# Designing a minibinder against a PilZ domain protein

The target is a PilZ domain-containing protein from Bacillaceae, possibly a single domain of it: MRYKREEAFRFQFRTPLEATVKIIHLNRKKQETPSFPAAIMDISPNGTKFKSPMDIAIDENQYLMEISFNLDEKSIRMLGEPVWKKSVGSHSIYGFNGLEDEQTRCEIIQALKEYSKKLYHDLKTKQ

The starting binder has 63 residues: MSEAQREKLKELIDDFIQKIQDLLKYLEQQAAEGRLTEAIVRKIFEFMRQSKEFFLEEVEKLQ

Predicted starting complex, target first:
């Protein structure tokens, strides 16, 4: 009997993390495949929630994207798909599902552990 | 098949080929960087299949 996988640990950033999104593929002929800026609001080993001023028509198209960012001095790239969108003023917030890639999961988990240690240390020294 | 339909078909074929080439280029880039995994290959082929299905649906609309 397989045990369910432990639910993904999700980390919210106080200051959203800078990232770049590259569109690898979409099913519409005439859209260019741009790279555009994004800010990661939270992250788990297999997904992110990010915001961007770029408006992407995810209701009409299937997109394959790569999101790139630095987390605790590690350069990470996550291939995946946007799965929902919410418009908020001049920006949109996207839910992004990454691949089940063990290497990327481990890199993210390790980087988050180190980042969390630095936050905890900072809190202790502030007191 | 009309001249307009032939032009539409050429556009659909060019679009399909470009999409496949873009997906293959991504695979080659991951392999060159030593980052190619089975999960990436499976996802890329999934999108190739989706692109083929879309192409066939659009071709049917020309008839």
């Amino acid at each position: 009997m397989r045990y369910k996988r432990e639910e993904a640990f999700r980390f919210q950033f106080r200051t959203p993390l800078e990232a770049t999104v590259k569109i690898i593929h979409l099913n519409r002929k005439k859209q260019e495949t741009p790279s555009f800026p994004a800010a990661i609001m939270d992250i788990s080993p297999n997904g992110t929630k990010f915001k961007s001023p770029m408006d992407i028509a995810i209701d009409e198209n299937q997109y394959l994207m790569e999101i790139s960012f630095n987390l605790d001095e590690k350069s990470i790239r996550m291939l995946g798909e946007p799965v929902w969108k919410k418009s908020v003023g001049s920006h949109s917030i996207y839910g992004f599902n990454g691949l089940e890639d063990e290497q990327t999961r481990c890199e993210i988990i390790q980087a988050l552990k180190e980042y969390s240690k630095k936050l905890y240390h900072d809190l202790k020294t502030k007191q | 098949m009309s001249e307009a339909q032939r032009e539409k078909l050429k556009e659909l074929i060019d679009d399909f080929i470009q999409k496949i080439q873009d997906l293959l280029k991504y695979l080659e880039q991951q392999a060159a960087e030593g980052r190619l995994t089975e999960a990436i290959v499976r996802k890329i082929f999934e999108f190739m299949r989706q692109s083929k299905e879309f192409f066939l649906e659009e071709v049917e609309k020309l008839q």

The site combines target strands, carrying I24, H25, L64, E66, R77, L79 and E81, with loops around N27 to T33 and L99 to D101. The binder lays two helices across it. From helix 1, binder L23 meets target H25, and binder Y26 meets target I24, E66 and L79. Helix 2 contributes binder I40, K43 and F47, among others.

Every structure and binding effect here is predicted by a model, and none is measured. Each candidate adds binder mutations to the template, the best design so far.

## 1. K19V

The thing to know about K19V is that it weakens the predicted interaction, so it is dropped. On helix 1, binder K19 rests against target H25 and N27 and hydrogen-bonds to the N27 backbone. Valine keeps only the H25 contact. Its stiff, branched side chain may fit poorly beside this polar loop.

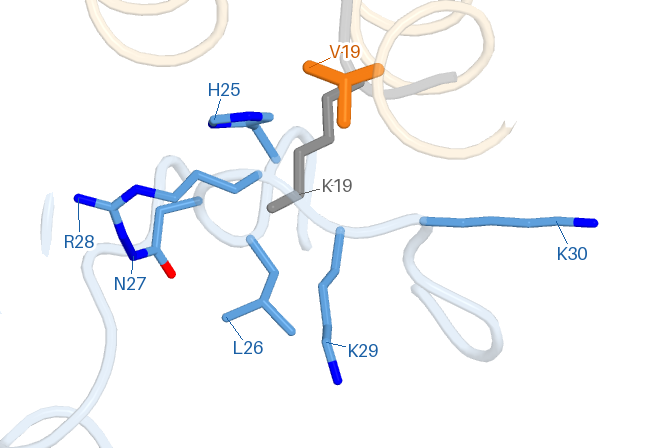
K19V beside target H25 to K30, with the old side chain gray, the new one orange and target residues blue. These views use one predicted model apiece and draw its polar contacts as dashes; the text follows the consensus of the predictions, so the two can differ.

## 2. E11W, L23Y and F47S

Given E11W, L23Y and F47S, the model expects greatly diminished binding and cannot place the binder reliably. In the template, binder E11 has no steady partner, L23 meets target H25, and binder F47 covers target H25, Q62, Y63, L64 and E81. Losing that broad aromatic contact is a plausible cause, but the mutations are not separated.

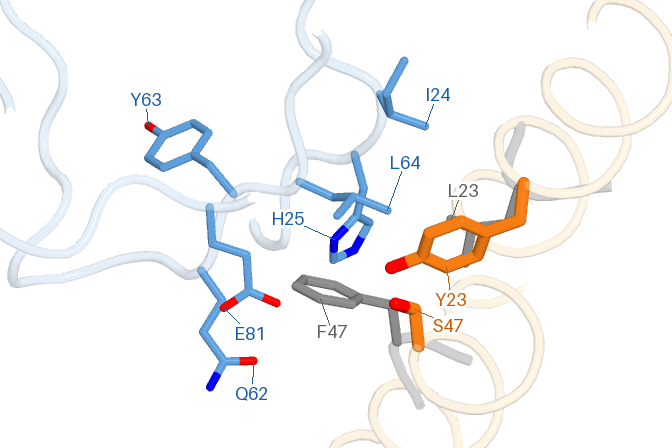
F47S and L23Y with target I24, H25, Q62, Y63, L64 and E81.

## 3. Q29E

In the Q29E variant, predicted recognition of the target is better, and this candidate becomes the template. Binder Q29, on helix 1, only grazes target K22, and glutamate has no steady partner, so local contacts do not explain the gain. Elsewhere, binder D15 and D22 gain hydrogen bonds to target Q31, and binder R35 forms a salt bridge with target E107.

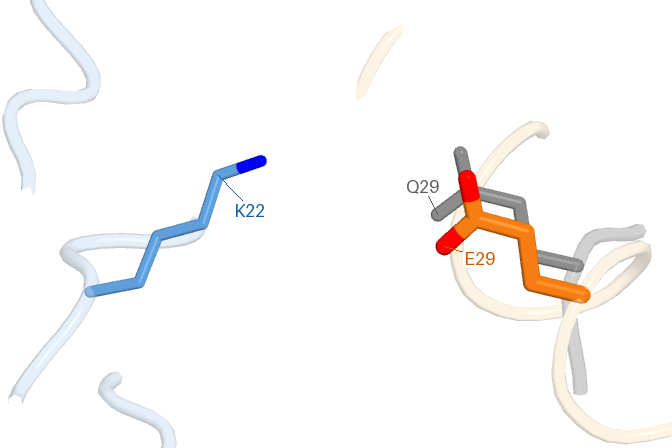
Q29E near target K22.

## 4. I44V

The I44V substitution is roughly neutral for predicted affinity, and the template stays. Both side chains at this helix 2 position merely brush target L64, so trimming a methyl group probably costs little. Binder D15 and K19 lose some contacts with the target loop, without evident penalty.

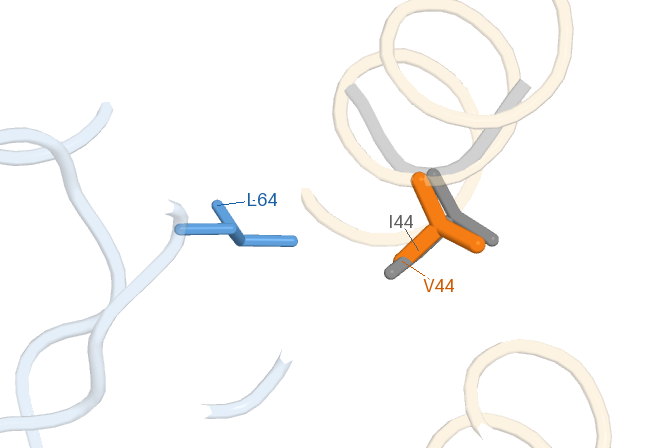
I44V beside target L64.

## 5. Q18E, E33D and I44K

Under Q18E, E33D and I44K, the modelled interface becomes far weaker, with no dependable binding arrangement. In the template, binder Q18 touches target Q31, binder E33 pairs with target R77, and binder I44 lies near target L64. Lysine may bring charge into a hydrophobic patch, and the shorter aspartate may miss its partner, but neither effect is isolated.

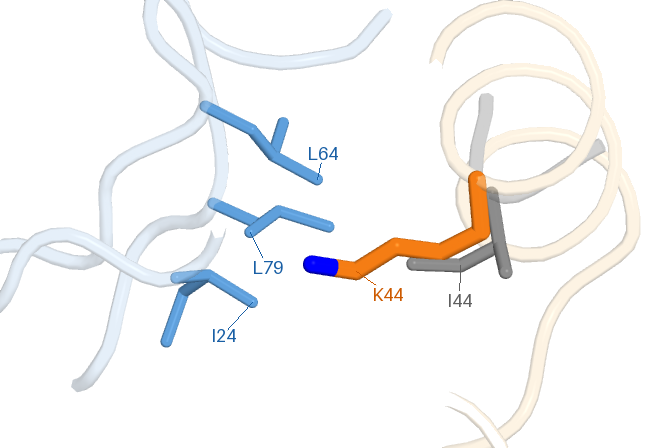
I44K laid onto the template's pose, with target I24, L64 and L79.

## 6. D15N, K19G and D22N

Together, D15N, K19G and D22N strengthen the predicted interaction, and all three join Q29E in the template. Binder D15 hydrogen-bonds to the backbone of target Q31, whereas N15 bonds to the backbones of target K29 and Q31 and rests against K30. An amide can both donate and accept hydrogen bonds, which probably suits an exposed backbone.

The other two helix 1 changes give up contacts: binder G19 loses the bond to target K29, and binder N22 the bond to target Q31. This candidate alone cannot assign the credit.

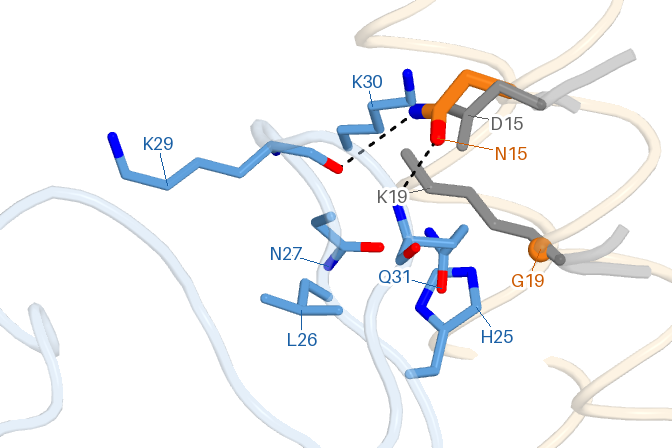
D15N and K19G with target H25, N27, K29, K30 and Q31.

## 7. Y26F, Q50L and F54W

Given Y26F, Q50L and F54W, the model expects essentially unaltered binding, so none is kept. Binder F26 still lies against target I24, E66 and L79, without tyrosine's hydrogen bond to E66. On helix 2, position 50 remains marginal, and W54, like F54, meets target N27 and R28. Unless the changes offset one another, the ring at 26 seems to matter more than its hydroxyl.

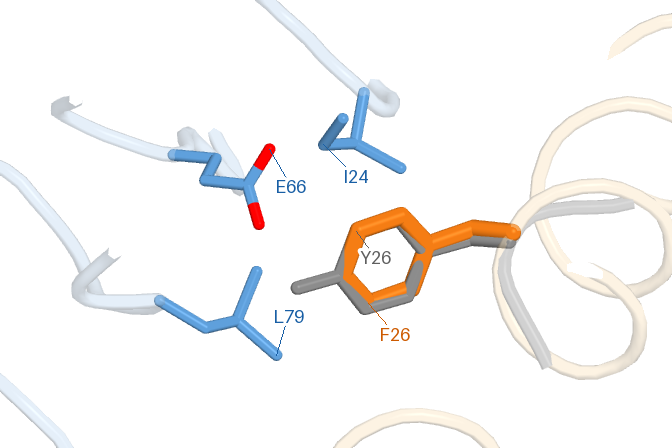
Y26F with target I24, E66 and L79.

## 8. Y26S, S51N and E57K

In the variant with Y26S, S51N and E57K, predicted recognition is far poorer. Serine at binder position 26 hardly reaches target I24 and L79 and loses E66 altogether. Binder N51 gains packing against target H25, while binder position 57 has no steady partner either way. The missing ring is the likeliest cause, although binder N15 also loses its backbone bonds.

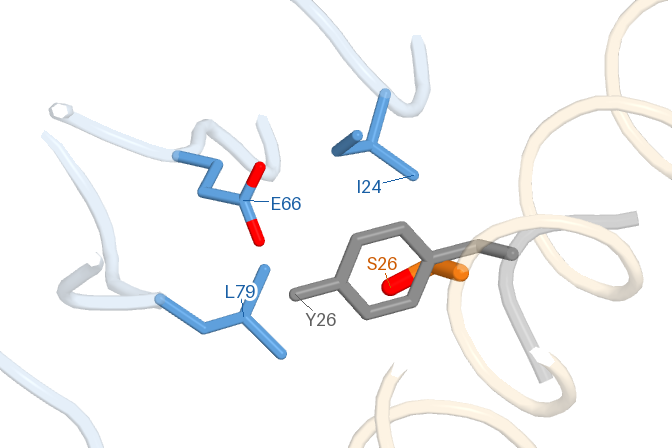
Y26S with target I24, E66 and L79.

## 9. N22H, T37K and I40W

The N22H, T37K and I40W substitutions reduce predicted affinity. Binder H22 now leans on target Q31 and T33. In the binder's loop, K37 adds a salt bridge to target D101 and a hydrogen bond to T104. Binder W40 keeps target L79 and L99 and reaches R77 and D101. These gains do not explain the decline, though binder A39 does leave target L99. More contacts need not mean a better fit.

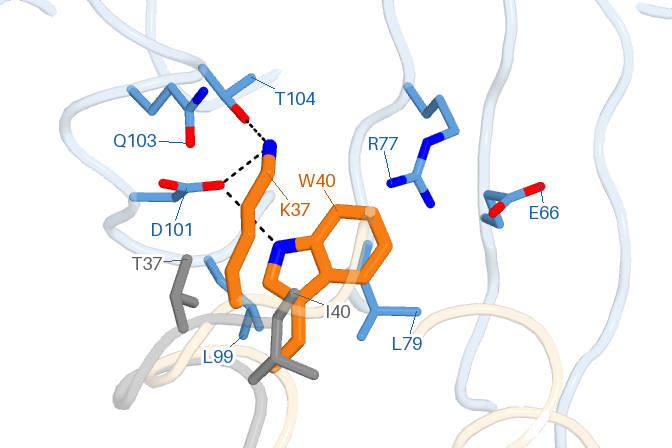
I40W and T37K with target R77, L79, L99, D101 and T104.

## 10. N15D

Under N15D, the computed interface becomes weaker, so asparagine stays. Aspartate still touches target K30 but loses the backbone bonds to K29 and Q31. This reversal isolates one mutation from candidate 6 and shows that binder N15 contributes in this template. The side chains are similar in size, so the amide's neutrality or its ability to donate hydrogen bonds probably makes the difference.

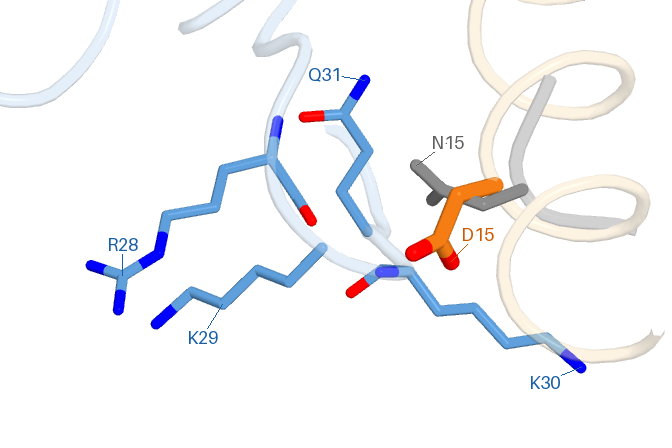
N15D beside target R28, K29, K30 and Q31.

## 11. G19Q, Y26I and T37N

The thing to know about G19Q, Y26I and T37N is that they greatly weaken the predicted interaction. Binder Q19 gains bonds to the backbone of target L26 and K29, while binder N15 loses its own. Binder I26 keeps target I24 but trades E66 and L79 for L64. Binder N37 moves from target D101 to the E100 backbone. Ring loss and competition for the target loop may both contribute.

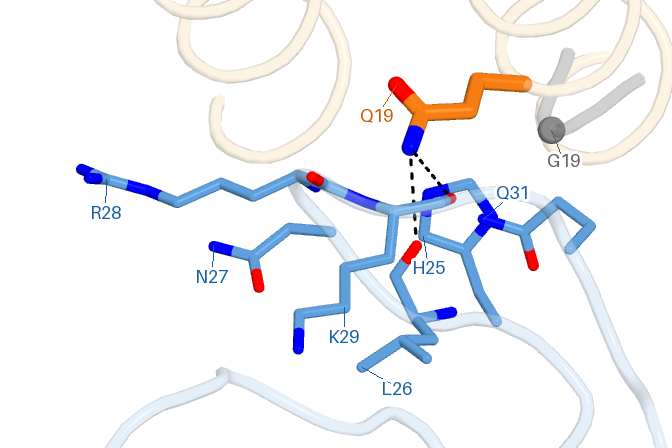
G19Q with target H25 to K29 and Q31.

## 12. E33K, F47H and E57K

Given E33K, F47H and E57K, the model expects diminished binding. Reversing the charge of binder E33 removes its salt bridge to target R77. Binder H47 keeps target L64 and hydrogen-bonds to E81, but gives up H25, Q62 and Y63. Binder position 57 again has no steady partner. The lost charge pair, the more polar ring, or both could be responsible.

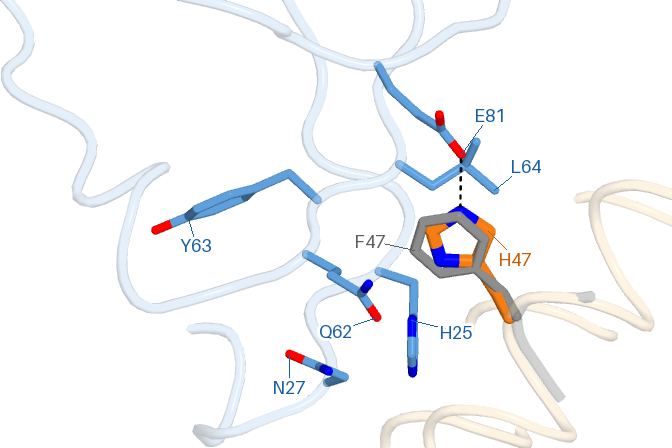
F47H with target H25, N27, Q62, Y63, L64 and E81.

## 13. G19N, L23Y and Y26V

With G19N, L23Y and Y26V, predicted recognition is far poorer, and the binder's position becomes uncertain. In the template, these helix 1 residues face the target surface around I24 and H25. Enlarging two while shrinking the third may spoil the match in shape, but there are no trustworthy new contacts to examine.

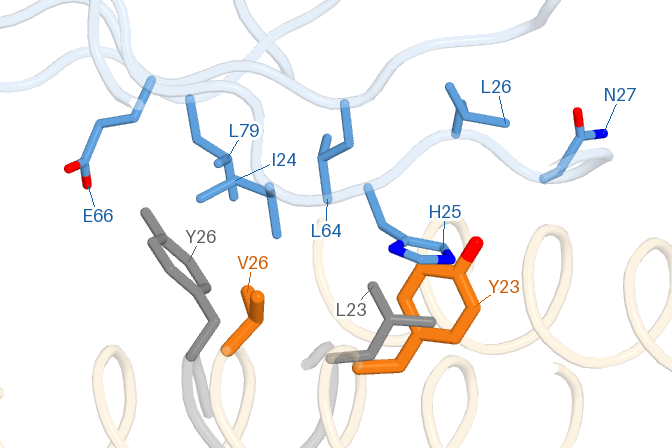
Y26V and L23Y with target I24, H25, L64, E66 and L79.

## 14. F16Y, L27R and F54Y

The F16Y, L27R and F54Y substitutions are about neutral for predicted affinity and are not kept. Binder positions 16 and 27 make no steady target contact before or after. Binder Y54 stays against target R28, trading N27 packing for a hydrogen bond to the R28 backbone. As in candidate 7, this position appears to tolerate another aromatic ring.

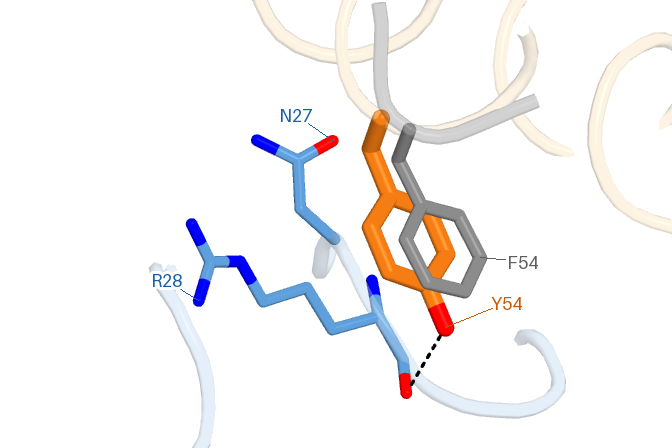
F54Y beside target N27 and R28.

## 15. Q30M

Under Q30M, the modelled interface becomes weaker. Glutamine and methionine at this helix 1 position both just skim target E66 and R77, so local contacts offer no explanation. The effect may be indirect, since binder N15 loses its hold on target K30 and Q31, and binder A39 leaves target L99.

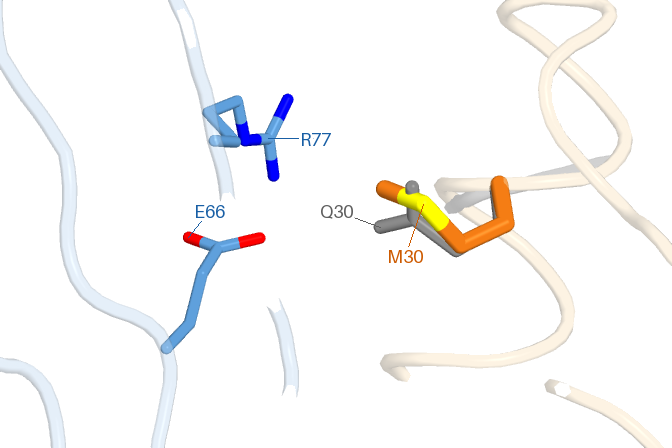
Q30M near target E66 and R77.

## 16. A39P

A39P leaves the predicted interaction much as it is, and the template stands. Binder A39 touches target L99, and proline extends that contact to E100 and D101. Proline is often tolerated in the first turn of a helix, which may explain why it does no evident harm at the start of helix 2.

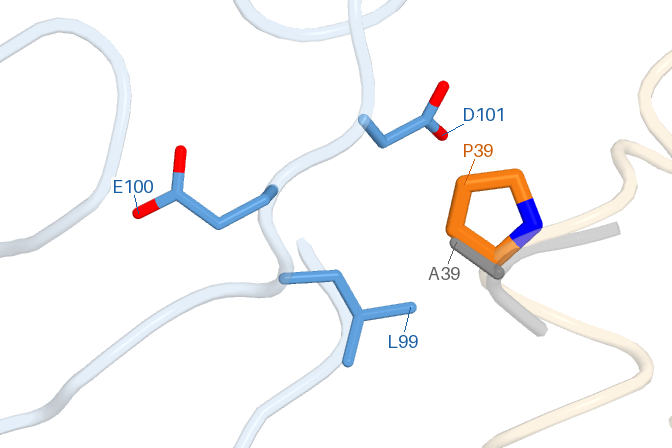
A39P with target L99, E100 and D101.

## 17. L23F

Given L23F, the model expects sharply diminished binding. Phenylalanine keeps leucine's contact with target H25 and adds L64. However, binder N15 loses its backbone bonds to target K29 and Q31, and binder Q18 also parts from target Q31. A differently shaped side chain here may alter how helix 1 sits against the loop.

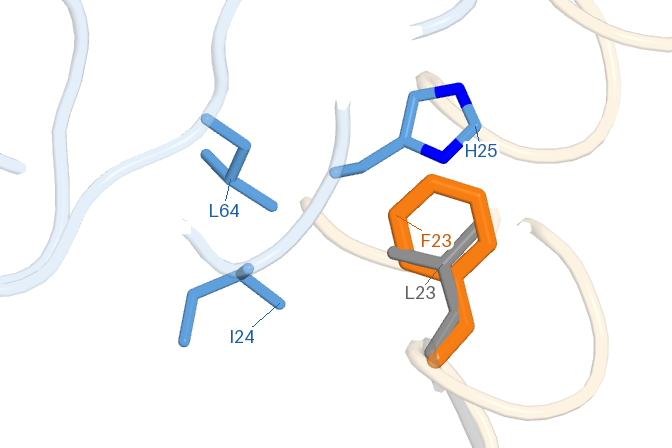
L23F with target I24, H25 and L64.

## 18. G19R, L23A and R35M

In the variant with G19R, L23A and R35M, predicted recognition is far poorer. The binder shifts, and its N15 lets go of the target loop. Binder A23 no longer reaches target H25, and binder R19 only grazes target Q62. In the binder's loop, M35 removes a like charge near target R77, but any benefit is outweighed, perhaps by the bulk at 19 or the gap at 23.

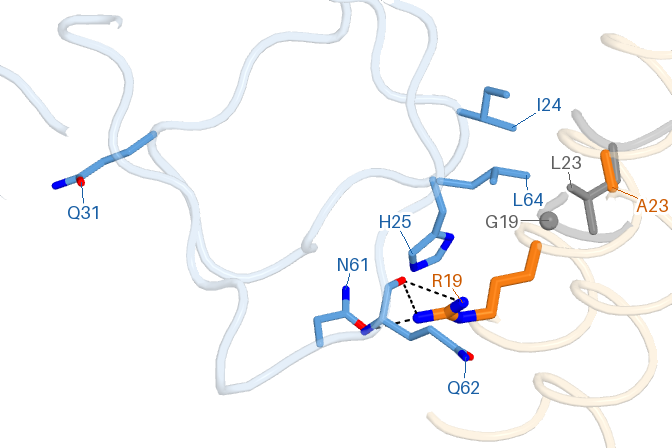
G19R and L23A with target I24, H25, Q31, Q62 and L64.

## 19. L23M

The L23M substitution greatly reduces predicted affinity. Methionine still meets target H25, yet binder N15 and Q18 lose the same loop contacts as with phenylalanine. Because methionine is hydrophobic and close to leucine in size, the result suggests that leucine's particular branched shape matters.

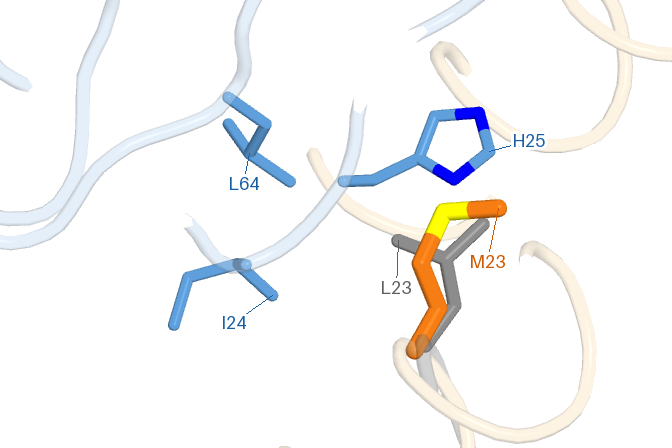
L23M with target I24, H25 and L64.

## What this target wants

The best design is candidate 6, which carries D15N, K19G, D22N and Q29E. Its interface is confidently modelled, and it is predicted to bind far better than the start: MSEAQREKLKELIDNFIQGIQNLLKYLEEQAAEGRLTEAIVRKIFEFMRQSKEFFLEEVEKLQ

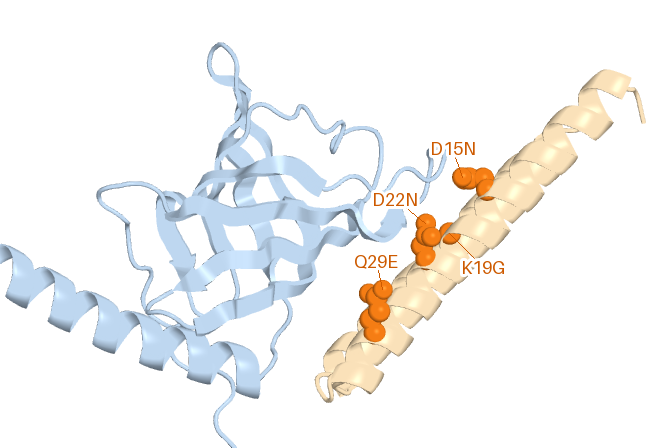
The final complex, with the target pale blue, the binder pale orange and side chains that differ from the start as orange spheres.

On helix 1, the predictions favor asparagine at binder position 15, bonding to the backbone of target K29 and Q31, and leucine at binder position 23, against target H25. Single mutations support both, as they do binder E29 and Q30, whose roles are unclear. Binder G19 and N22 are never tested alone.

Combined mutations suggest a preference for an aromatic ring at binder position 26, over target I24, E66 and L79, and for phenylalanine at binder position 47, across target H25, Q62 to L64 and E81. Binder I40 covers target L79 and L99, while binder E33 and K43 pair with target R77 and E81 respectively. Binder positions 39, 44 and 54 allow some variation.

The predictions argue against replacing binder L23, even with another hydrophobic residue, or restoring aspartate at 15. Less certainly, they disfavor removing the rings at 26 and 47 or placing a charge at 44. Added contacts are no help in themselves, especially when they come at the expense of binder N15's hold on the target loop.